# Designing a minibinder for a DUF1016 family protein

The target is a DUF1016 family protein from Bacteroidota, and the sequence used here may be a single domain of it. Its binding site is built mostly from helices and combines a hydrophobic patch, several arginines and some neighbouring loops.

Target sequence: MNESIITDIQSIINSAKNNAIRAVDHERVLMYWQIGKRILEEEQGGKDRAVYGDRLISYLSEQLLPKFGSAYSARNLSHFRQFYRTFPIVYALRTQLTWTHYRSLLSIDVQEKRDFYIAETVKNNWAARQMDRQISSQLYERLLLSADKESVLSVARNEKQPENAKEIIKDPMVLEFLGLKPEAAYYEKDLENALITHLQDFMLELGNGFSFVAIFPTQR

The starting binder has 66 residues and meets the target with two helices and the loop between them.

Starting sequence: SRREELEKELRAVRFMRIGIAYDLQLVRDEAAAEAEEEKSDDEKELEQILRELEERERELEAELAQ

Structure prediction before any mutation:
């Protein structure tokens, strides 16, 4: 029996599982974006925007944190507000980036610089800390000043990637949430459709005022 | 119904736990690859959020088992 077809099918299954988990995390990122949008809209309706904004964030944290946990600290709510301010076009957000990536990008005040790091991160599949190291080592600035841009990029792109992301894929709850059985055969398109359906239903139920139905326009 | 509300909340908590766990695993994998001795602020925060979601999940499961 040809083992290469088995290896190919296993690779397809694992790729689909990774994409599904990434999509779940992306919905969390989109939720933070929506929260940030709603906060900024409330601020713009206030009379004294700077003072009102700080009081609004503190008030919201006092109301949300006891019920929903430390993800809704005043610090995090402020980051969600800045997230929307920095990335106001929701369809420009990348599924390859986690919230940890986006939080690091918030410290960058030039759009062209942010776009550069996002593109390099997607191209090289950088984790958030690897992206942070490139930001801290001023890769963008070094490229602007370099006579040999290819050499600078080659060094940055050849850093080792971490391993072991596969452990979360094997979590039985991840497989059950995605409608998958550990031993069942899966097809990539069927998996994508199942994920979209489950996430849309989840976001509808989760959204007691934070609906994400428009993000997944699966119409029925 | 109260049971339907609990089931909806449980699904939402599980959904968020999966996303948090994914983000945290990527942060941990990179820290291990770099042999970093100290946990980053990101790692600590994600761990705290994960613990809270896991606790809430257990509470909801126990309530639904009654």
């Amino acid at each position: 029996m040809n083992e290469s077809i088995i290896t190919d099918i296993q690779s397809i299954i694992n790729s689909a599982k990774n994409n599904a988990i990434r999509a779940v995390d992306h919905e969390r990122v989109l939720m933070y974006w929506q929260i940030g949008k709603r906060i900024l809209e409330e601020e713009q309706g206030g009379k004294d925007r700077a003072v009102y904004g700080d009081r609004l964030i503190s008030y919201l944290s006092e109301q949300l944190l006891p019920k929903f946990g430390s993800a809704y600290s005043a610090r995090n709510l402020s980051h969600f507000r800045q997230f929307y301010r920095t990335f106001p076009i929701v369809y420009a957000l990348r599924t390859q980036l986690t919230w940890t990536h986006y939080r690091s990008l918030l410290s960058i005040d030039v759009q062209e610089k942010r776009d550069f790091y996002i593109a390099e991160t997607v191209k090289n599949n950088w984790a958030a800390r690897q992206m942070d190291r490139q930001i801290s080592s001023q890769l963008y600035e070094r490229l602007l000043l370099s006579a040999d841009k290819e050499s600078v990029l080659s060094v940055a792109r050849n850093e080792k990637q971490p391993e072991n992301a596969k452990e979360i894929i094997k979590d039985p709850m991840v497989l059950e949430f995605l409608g998958l059985k550990p031993e069942a055969a899966y097809y990539e398109k069927d998996l994508e459709n199942a994920l979209i359906t489950h996430l849309q239903d989840f976001m509808l139920e989760l959204g007691n005022g934070f609906s994400f139905v428009a993000i997944f326009p699966t119409q029925r | 119904s109260r049971r339907e509300e609990l089931e909806k909340e449980l699904r939402a908590v599980r959904f968020m736990r999966i996303g948090i766990a994914y983000d945290l695993q990527l942060v941990r994998d990179e820290a291990a690859a770099e042999a970093e001795e100290e946990k980053s602020d990101d790692e600590k925060e994600l761990e705290q959020i994960l613990r809270e979601l896991e606790e809430r999940e257990r509470e909801l499961e126990a309530e639904l088992a009654q």

All structures and changes in binding described here are computed, and none has been measured. Each round mutates the best design so far and is compared with it. Mutations are always in the binder, and target residues are identified as such.

## The acidic side chains of both helices

What happens when Asp42Asn removes a charge from the second helix? The variant is predicted to bind much worse. Asp42 rests against target Thr100 and forms a salt bridge with target Arg103, whereas the mutant cannot be placed reliably on the target. Asparagine is nearly the same size, so the salt bridge probably matters more than any repulsion from nearby target Asp132.

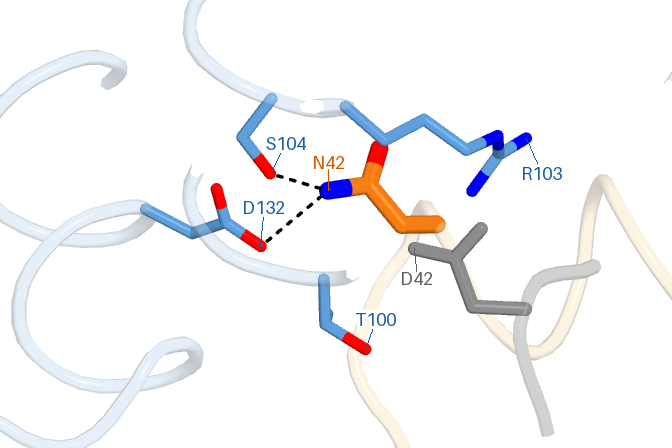
Asp42Asn, with the old side chain in gray, the new one in orange, and target Thr100, Arg103, Ser104 and Asp132 in blue. In every panel, a dashed line is a polar contact in that particular model; the discussion ignores those that don't recur across predictions.

How do Asp23Glu, Leu26Glu and Glu45Met fare together? Predicted binding is much worse. On the first helix, Glu23 keeps the salt bridge to target Arg28 but loses a hydrogen bond to target Thr98, and position 26 remains peripheral. On the second, Met45 gives up salt bridges to target Arg75 and Arg103 and a hydrogen bond to target Asn76. That loss is a plausible cause, though it is not tested separately.

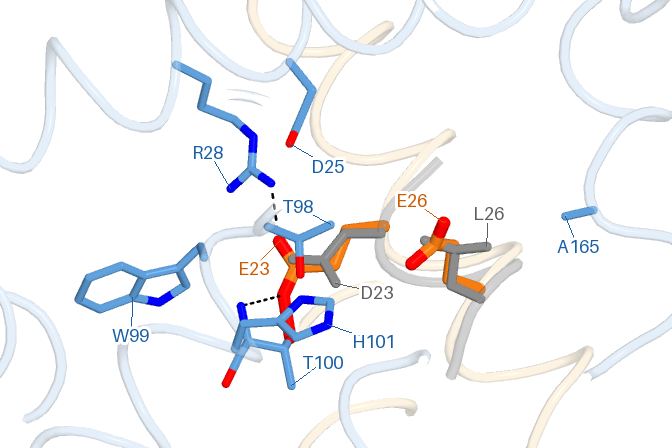
Asp23Glu and Leu26Glu near target Asp25, Arg28, Thr98, Thr100 and His101.

What does pairing Gly19Ala with Glu52Pro do? This pair is predicted to bind much worse, and no dependable complex emerges. Gly19 lies just within reach of target Val24, Asp25 and Arg28, while Glu52 hydrogen bonds to the side chain and backbone of target Ser70. Proline cannot reproduce those bonds and may also distort the second helix.

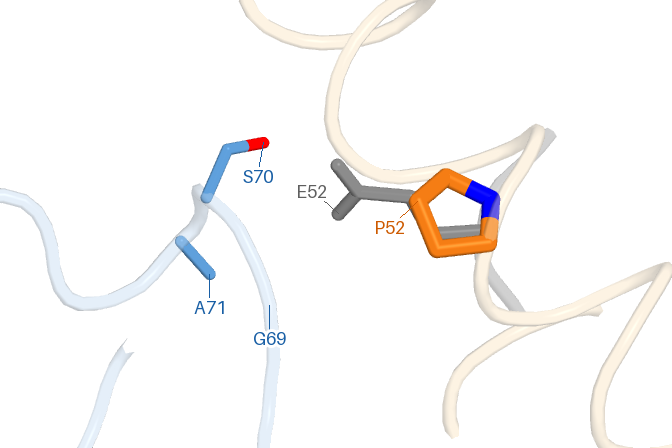
Glu52Pro overlaid on the earlier pose, beside target Gly69, Ser70 and Ala71.

And what of Glu52Gln alone? It too is predicted to bind much worse, with its position on the target uncertain. Glutamine preserves the length of the glutamate that sits against target Gly69 and Ser70. The result suggests that this loop favors a charged carboxylate as its hydrogen bond acceptor.

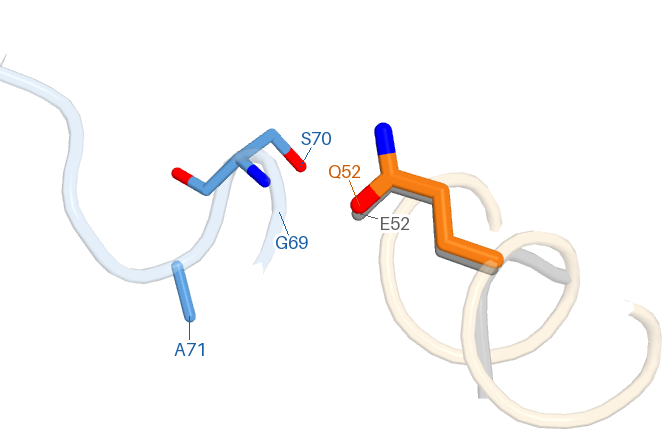
Glu52Gln overlaid on the earlier pose, with target Gly69, Ser70 and Ala71.

How does the first helix respond to Asp23Tyr? The design is predicted to bind much worse and has no convincing bound arrangement. Asp23 pairs with target Arg28 and hydrogen bonds to target Thr98 and Thr100. A bulky, neutral ring probably fits poorly into that polar network.

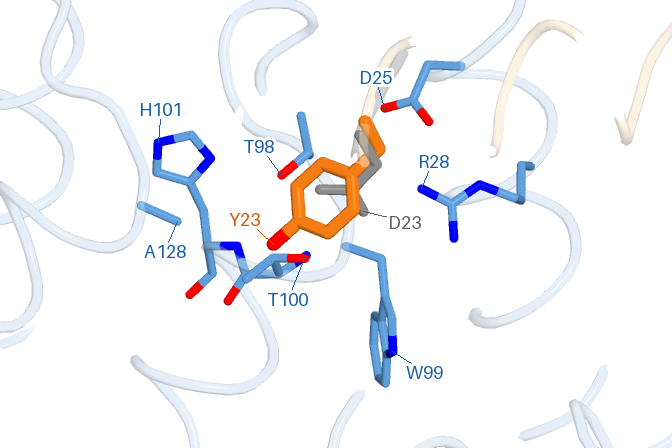
Asp23Tyr laid onto the earlier pose, among target Asp25, Arg28, Thr98 and Thr100.

What follows from Arg11Met, Asp23Lys and Glu45Tyr? Much worse binding is predicted, and the new contacts cannot be trusted. All three original residues form salt bridges: Arg11 with target Glu205, Asp23 with target Arg28, and Glu45 with target Arg75 and Arg103. Lysine may be repelled by target Arg28, but any of the mutations could contribute.

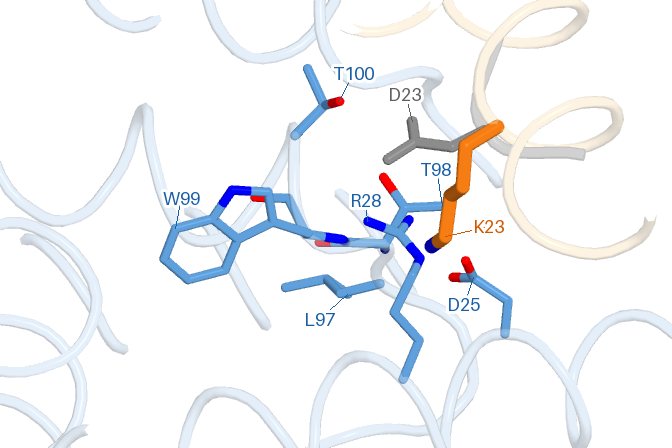
Asp23Lys laid onto the earlier pose, near target Asp25, Arg28, Thr98 and Thr100.

## Along the first helix and out to the edges

What is the effect of Asp23Glu with Glu34Met? The pair is predicted to bind better, and both mutations are carried forward. Glu23 retains the salt bridge to target Arg28 and the hydrogen bonds to target Thr98 and Thr100. Met34 trades a salt bridge with target Arg133 for packing against it, which suits the hydrocarbon stem of an arginine. Either could supply the gain, and the earlier setback involving Asp23Glu now seems more likely due to its companions.

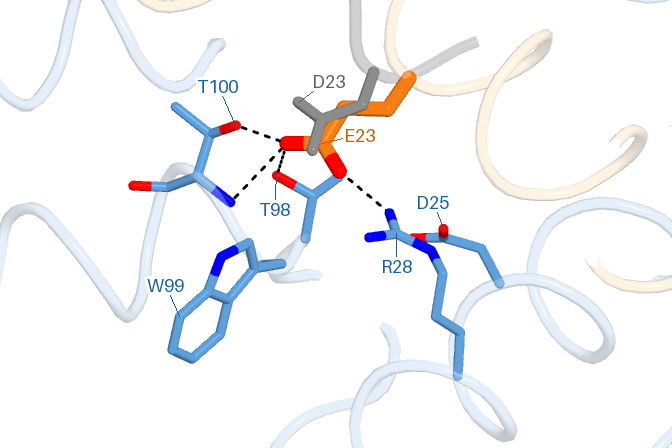
Asp23Glu with target Asp25, Arg28, Thr98, Trp99 and Thr100.

Where do Phe15Gln, Ala33Val and Glu52Val lead? They give a design predicted to bind much worse, without a reliable placement. Beforehand, Phe15 sits among target Val24, Phe177, Leu199 and Phe202, and Ala33 makes a backbone hydrogen bond to target Lys160. Glutamine is a poor chemical match for that hydrophobic patch, and valine lacks the carboxylate that Glu52 offers target Ser70, so several losses may add up.

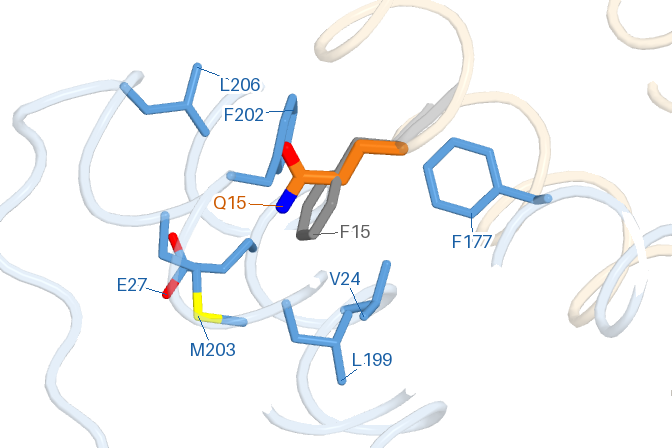
Phe15Gln superimposed on the earlier pose, among target Val24, Phe177, Leu199 and Phe202.

Do Leu26Phe and Gln48Lys change anything? Together they are predicted to bind worse. Position 26 shifts from grazing target Thr98 to grazing target Asn164, while Lys48 lies more firmly against target Ser70 than glutamine does. These small differences do not explain the decline.

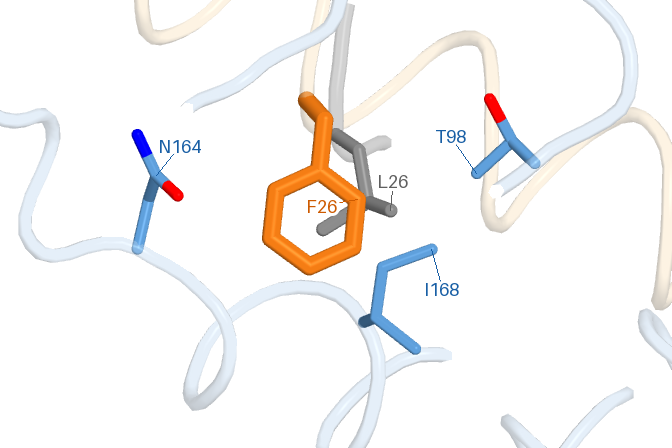
Leu26Phe near target Thr98, Asn164 and Ile168.

What about Arg17Gln, Ala21Glu and Leu26Val? This variant is predicted to bind worse. Position 17 loses its packing against target Met173, and Glu21 brings a negative charge close to target Asp171, where alanine has no lasting contact. Val26 only brushes target Ala127. Both the lost packing and the repulsion could contribute.

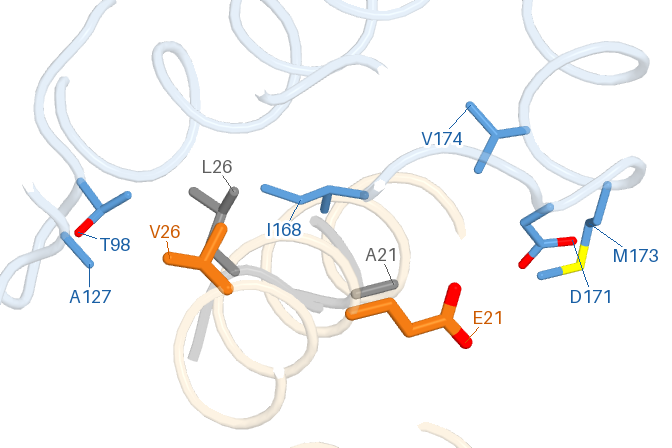
Leu26Val and Ala21Glu with target Thr98, Ala127, Asp171 and Met173.

How does the second helix take Glu52Tyr and Glu54Arg? The prediction is much worse binding, with no trustworthy complex. Glu54 has no consistent partner on the target, so suspicion falls on losing the hydrogen bonds from Glu52 to target Ser70. That reading agrees with Glu52Gln, although the charge reversal at position 54 may also matter.

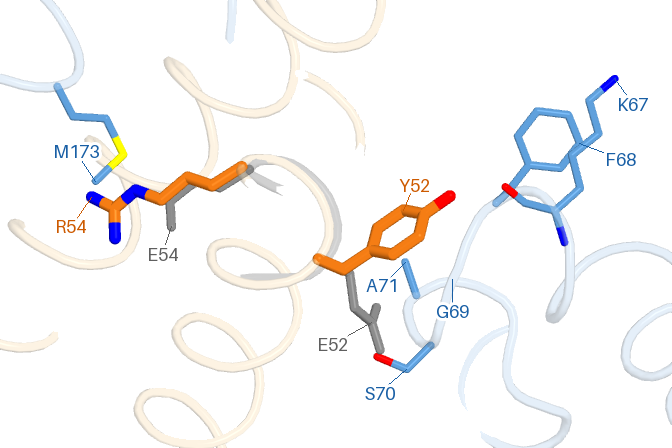
Glu52Tyr and Glu54Arg overlaid on the earlier pose, with target Lys67 through Ala71 and Met173.

## Around the end of the first helix

What comes of combining Arg11Ala, Glu30Asp and Ala32Glu? The combination is predicted to bind better and becomes the best design so far. Glu30 hydrogen bonds to the backbone of target Arg129 and Gln130. The shorter Asp30 gives up those bonds and adds a salt bridge to target Arg129, keeping the one to target Arg133. Arg11 by now only skims target Phe177, and neither Ala11 nor Glu32 makes a steady contact. The new charge pairing may explain the gain, but it is not isolated.

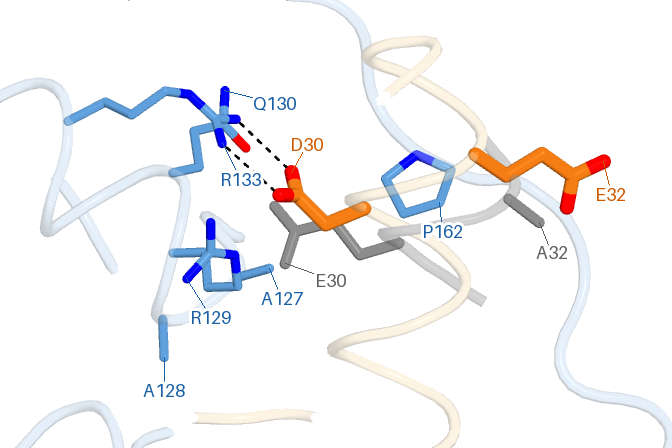
Glu30Asp and Ala32Glu near target Arg129, Gln130, Arg133 and Pro162.

How do Ala21Gly, Ala33Gln and Glu45Arg affect the design? It is predicted to bind much worse, and its bound position is unresolved. Glu45 engages target Asn76 and Arg103, so an arginine there would probably meet repulsion. Glutamine could also crowd the spot where Ala33 meets target Pro162, and glycine could loosen the first helix.

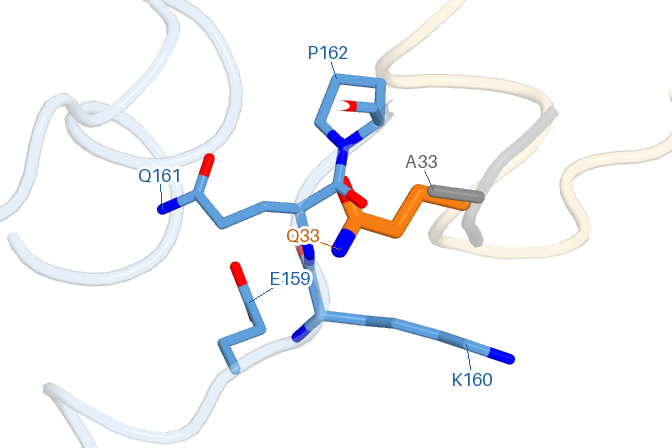
Ala33Gln laid onto the earlier pose, beside target Glu159, Lys160, Gln161 and Pro162.

What results from Met16Phe, Glu23Lys and Asp29Arg? Binding is predicted to be much worse, with no credible pose to inspect. In the best design so far, Met16 lies against target Arg28 and Met31, and Asp29 against target Pro162. Lysine again replaces the acidic partner of target Arg28, a likely liability, though the other mutations may share the blame.

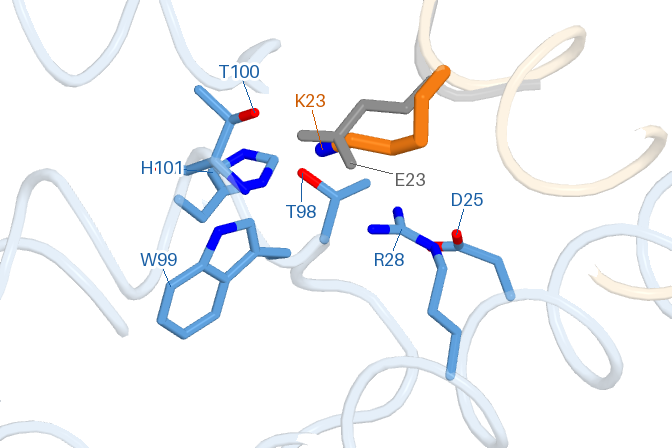
Glu23Lys superimposed on the earlier pose, with target Asp25, Arg28, Thr98 and Thr100.

What if Asp30Glu accompanies Glu36Pro and Ile49Val? The result is predicted to bind worse. Glu30 recovers its hydrogen bonds to the target backbone, but both it and Pro36, in the binder's loop, lack the earlier salt bridges to target Arg129. Val49 still meets target Ala71. Leaving that arginine without these acidic partners is a reasonable, unproven explanation.

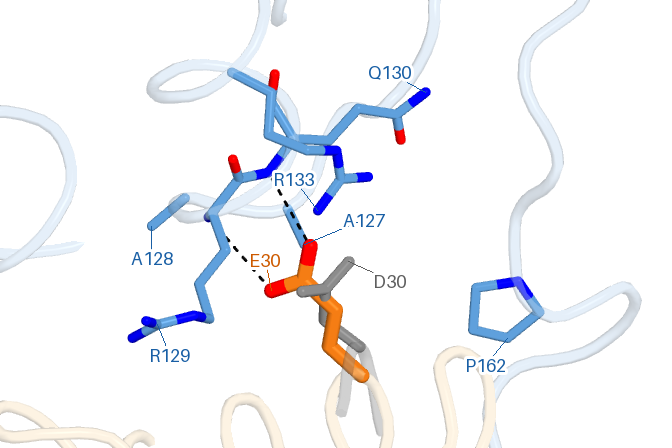
Asp30Glu beside target Ala127, Arg129, Gln130 and Arg133.

## The hydrophobic patch and its polar border

How does the binder fare with Phe15Asp and Gln25Leu? It is predicted to bind much worse and cannot be positioned with confidence. Phe15 rests on target Val24 and Phe177, whereas Gln25 has no stable contact. Putting a charge against those nonpolar side chains is probably the larger cost.

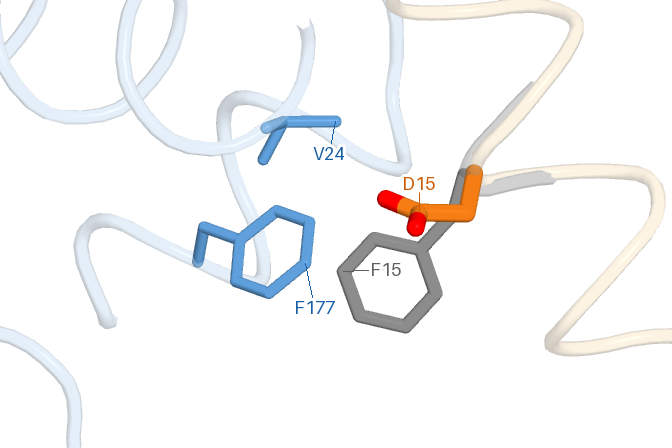
Phe15Asp overlaid on the earlier pose, with target Val24 and Phe177.

And with Phe15Leu and Gln48Thr? Predicted binding is about the same, and neither mutation is kept. Leu15 holds on to target Phe177 but loses target Val24, while Thr48, like glutamine, only grazes target Ser70. Hydrophobic character may therefore matter more at position 15 than an aromatic ring.

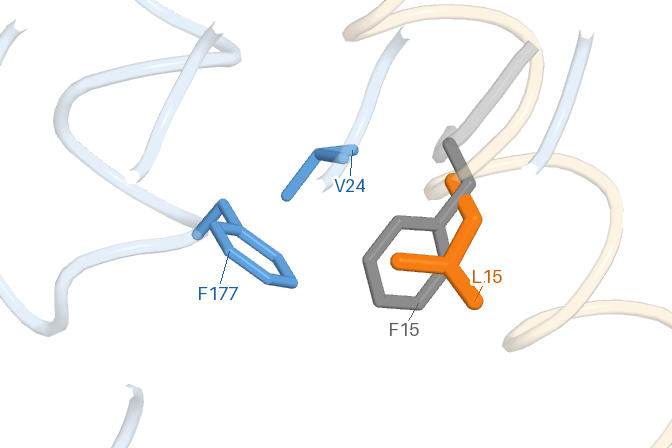
Phe15Leu beside target Val24 and Phe177.

What does Gly19Ser do on its own? The mutant is predicted to bind better, and the serine is kept. Where glycine makes only glancing contact, Ser19 hydrogen bonds to target Asp25 and Arg28 and lies against the arginine. Binder Phe15 also gains contact with target Arg28, although binder Ile18 loses target Val24 and Val174. A small hydroxyl that can both donate and accept hydrogen bonds seems well suited to these opposite charges.

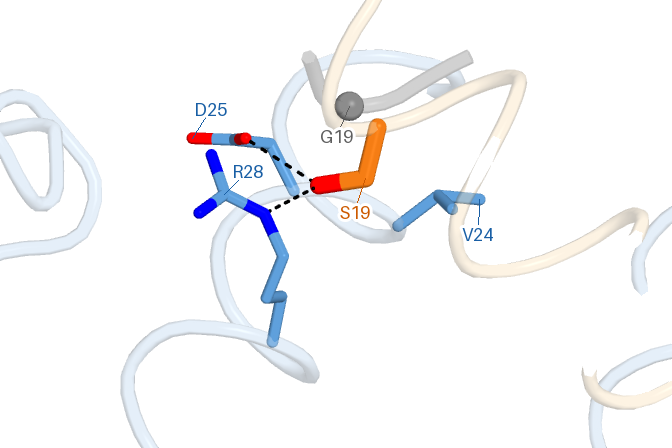
Gly19Ser with target Val24, Asp25 and Arg28.

## The whole interface

The best design overall carries Arg11Ala, Gly19Ser, Asp23Glu, Glu30Asp, Ala32Glu and Glu34Met. It is predicted to bind much better than the starting binder, and its interface is modelled with confidence.

Final sequence: SRREELEKELAAVRFMRISIAYELQLVRDDAEAMAEEEKSDDEKELEQILRELEERERELEAELAQ

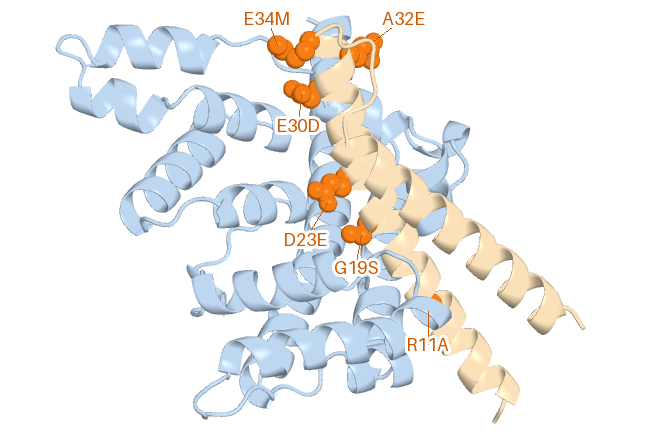
The final complex, with the target in pale blue, the binder in pale orange and side chains that differ from the start as orange spheres.

The predictions favor acidic anchors on both binder helices. Position 23 needs a carboxylate for target Arg28, Thr98 and Thr100, position 42 for target Arg103, and position 52 for target Ser70. A single mutation supports each of these, and at positions 42 and 52 even the matching amide is predicted to bind much worse. Glu45, facing target Asn76 and Arg103, also appears worth keeping, though it is only ever changed alongside other residues.

On the first helix, the predictions favor a hydrophobic side chain such as phenylalanine or leucine at position 15, and serine over glycine at position 19. Asp30 and Met34 beside target Arg133 belong to favorable combinations, but their individual contributions are unknown.

The changes to avoid, by the same predictions, are neutralizing or reversing the acidic anchors and placing a polar or charged side chain against the hydrophobic patch. More tentatively, an acid at position 21, close to target Asp171, also looks unfavorable.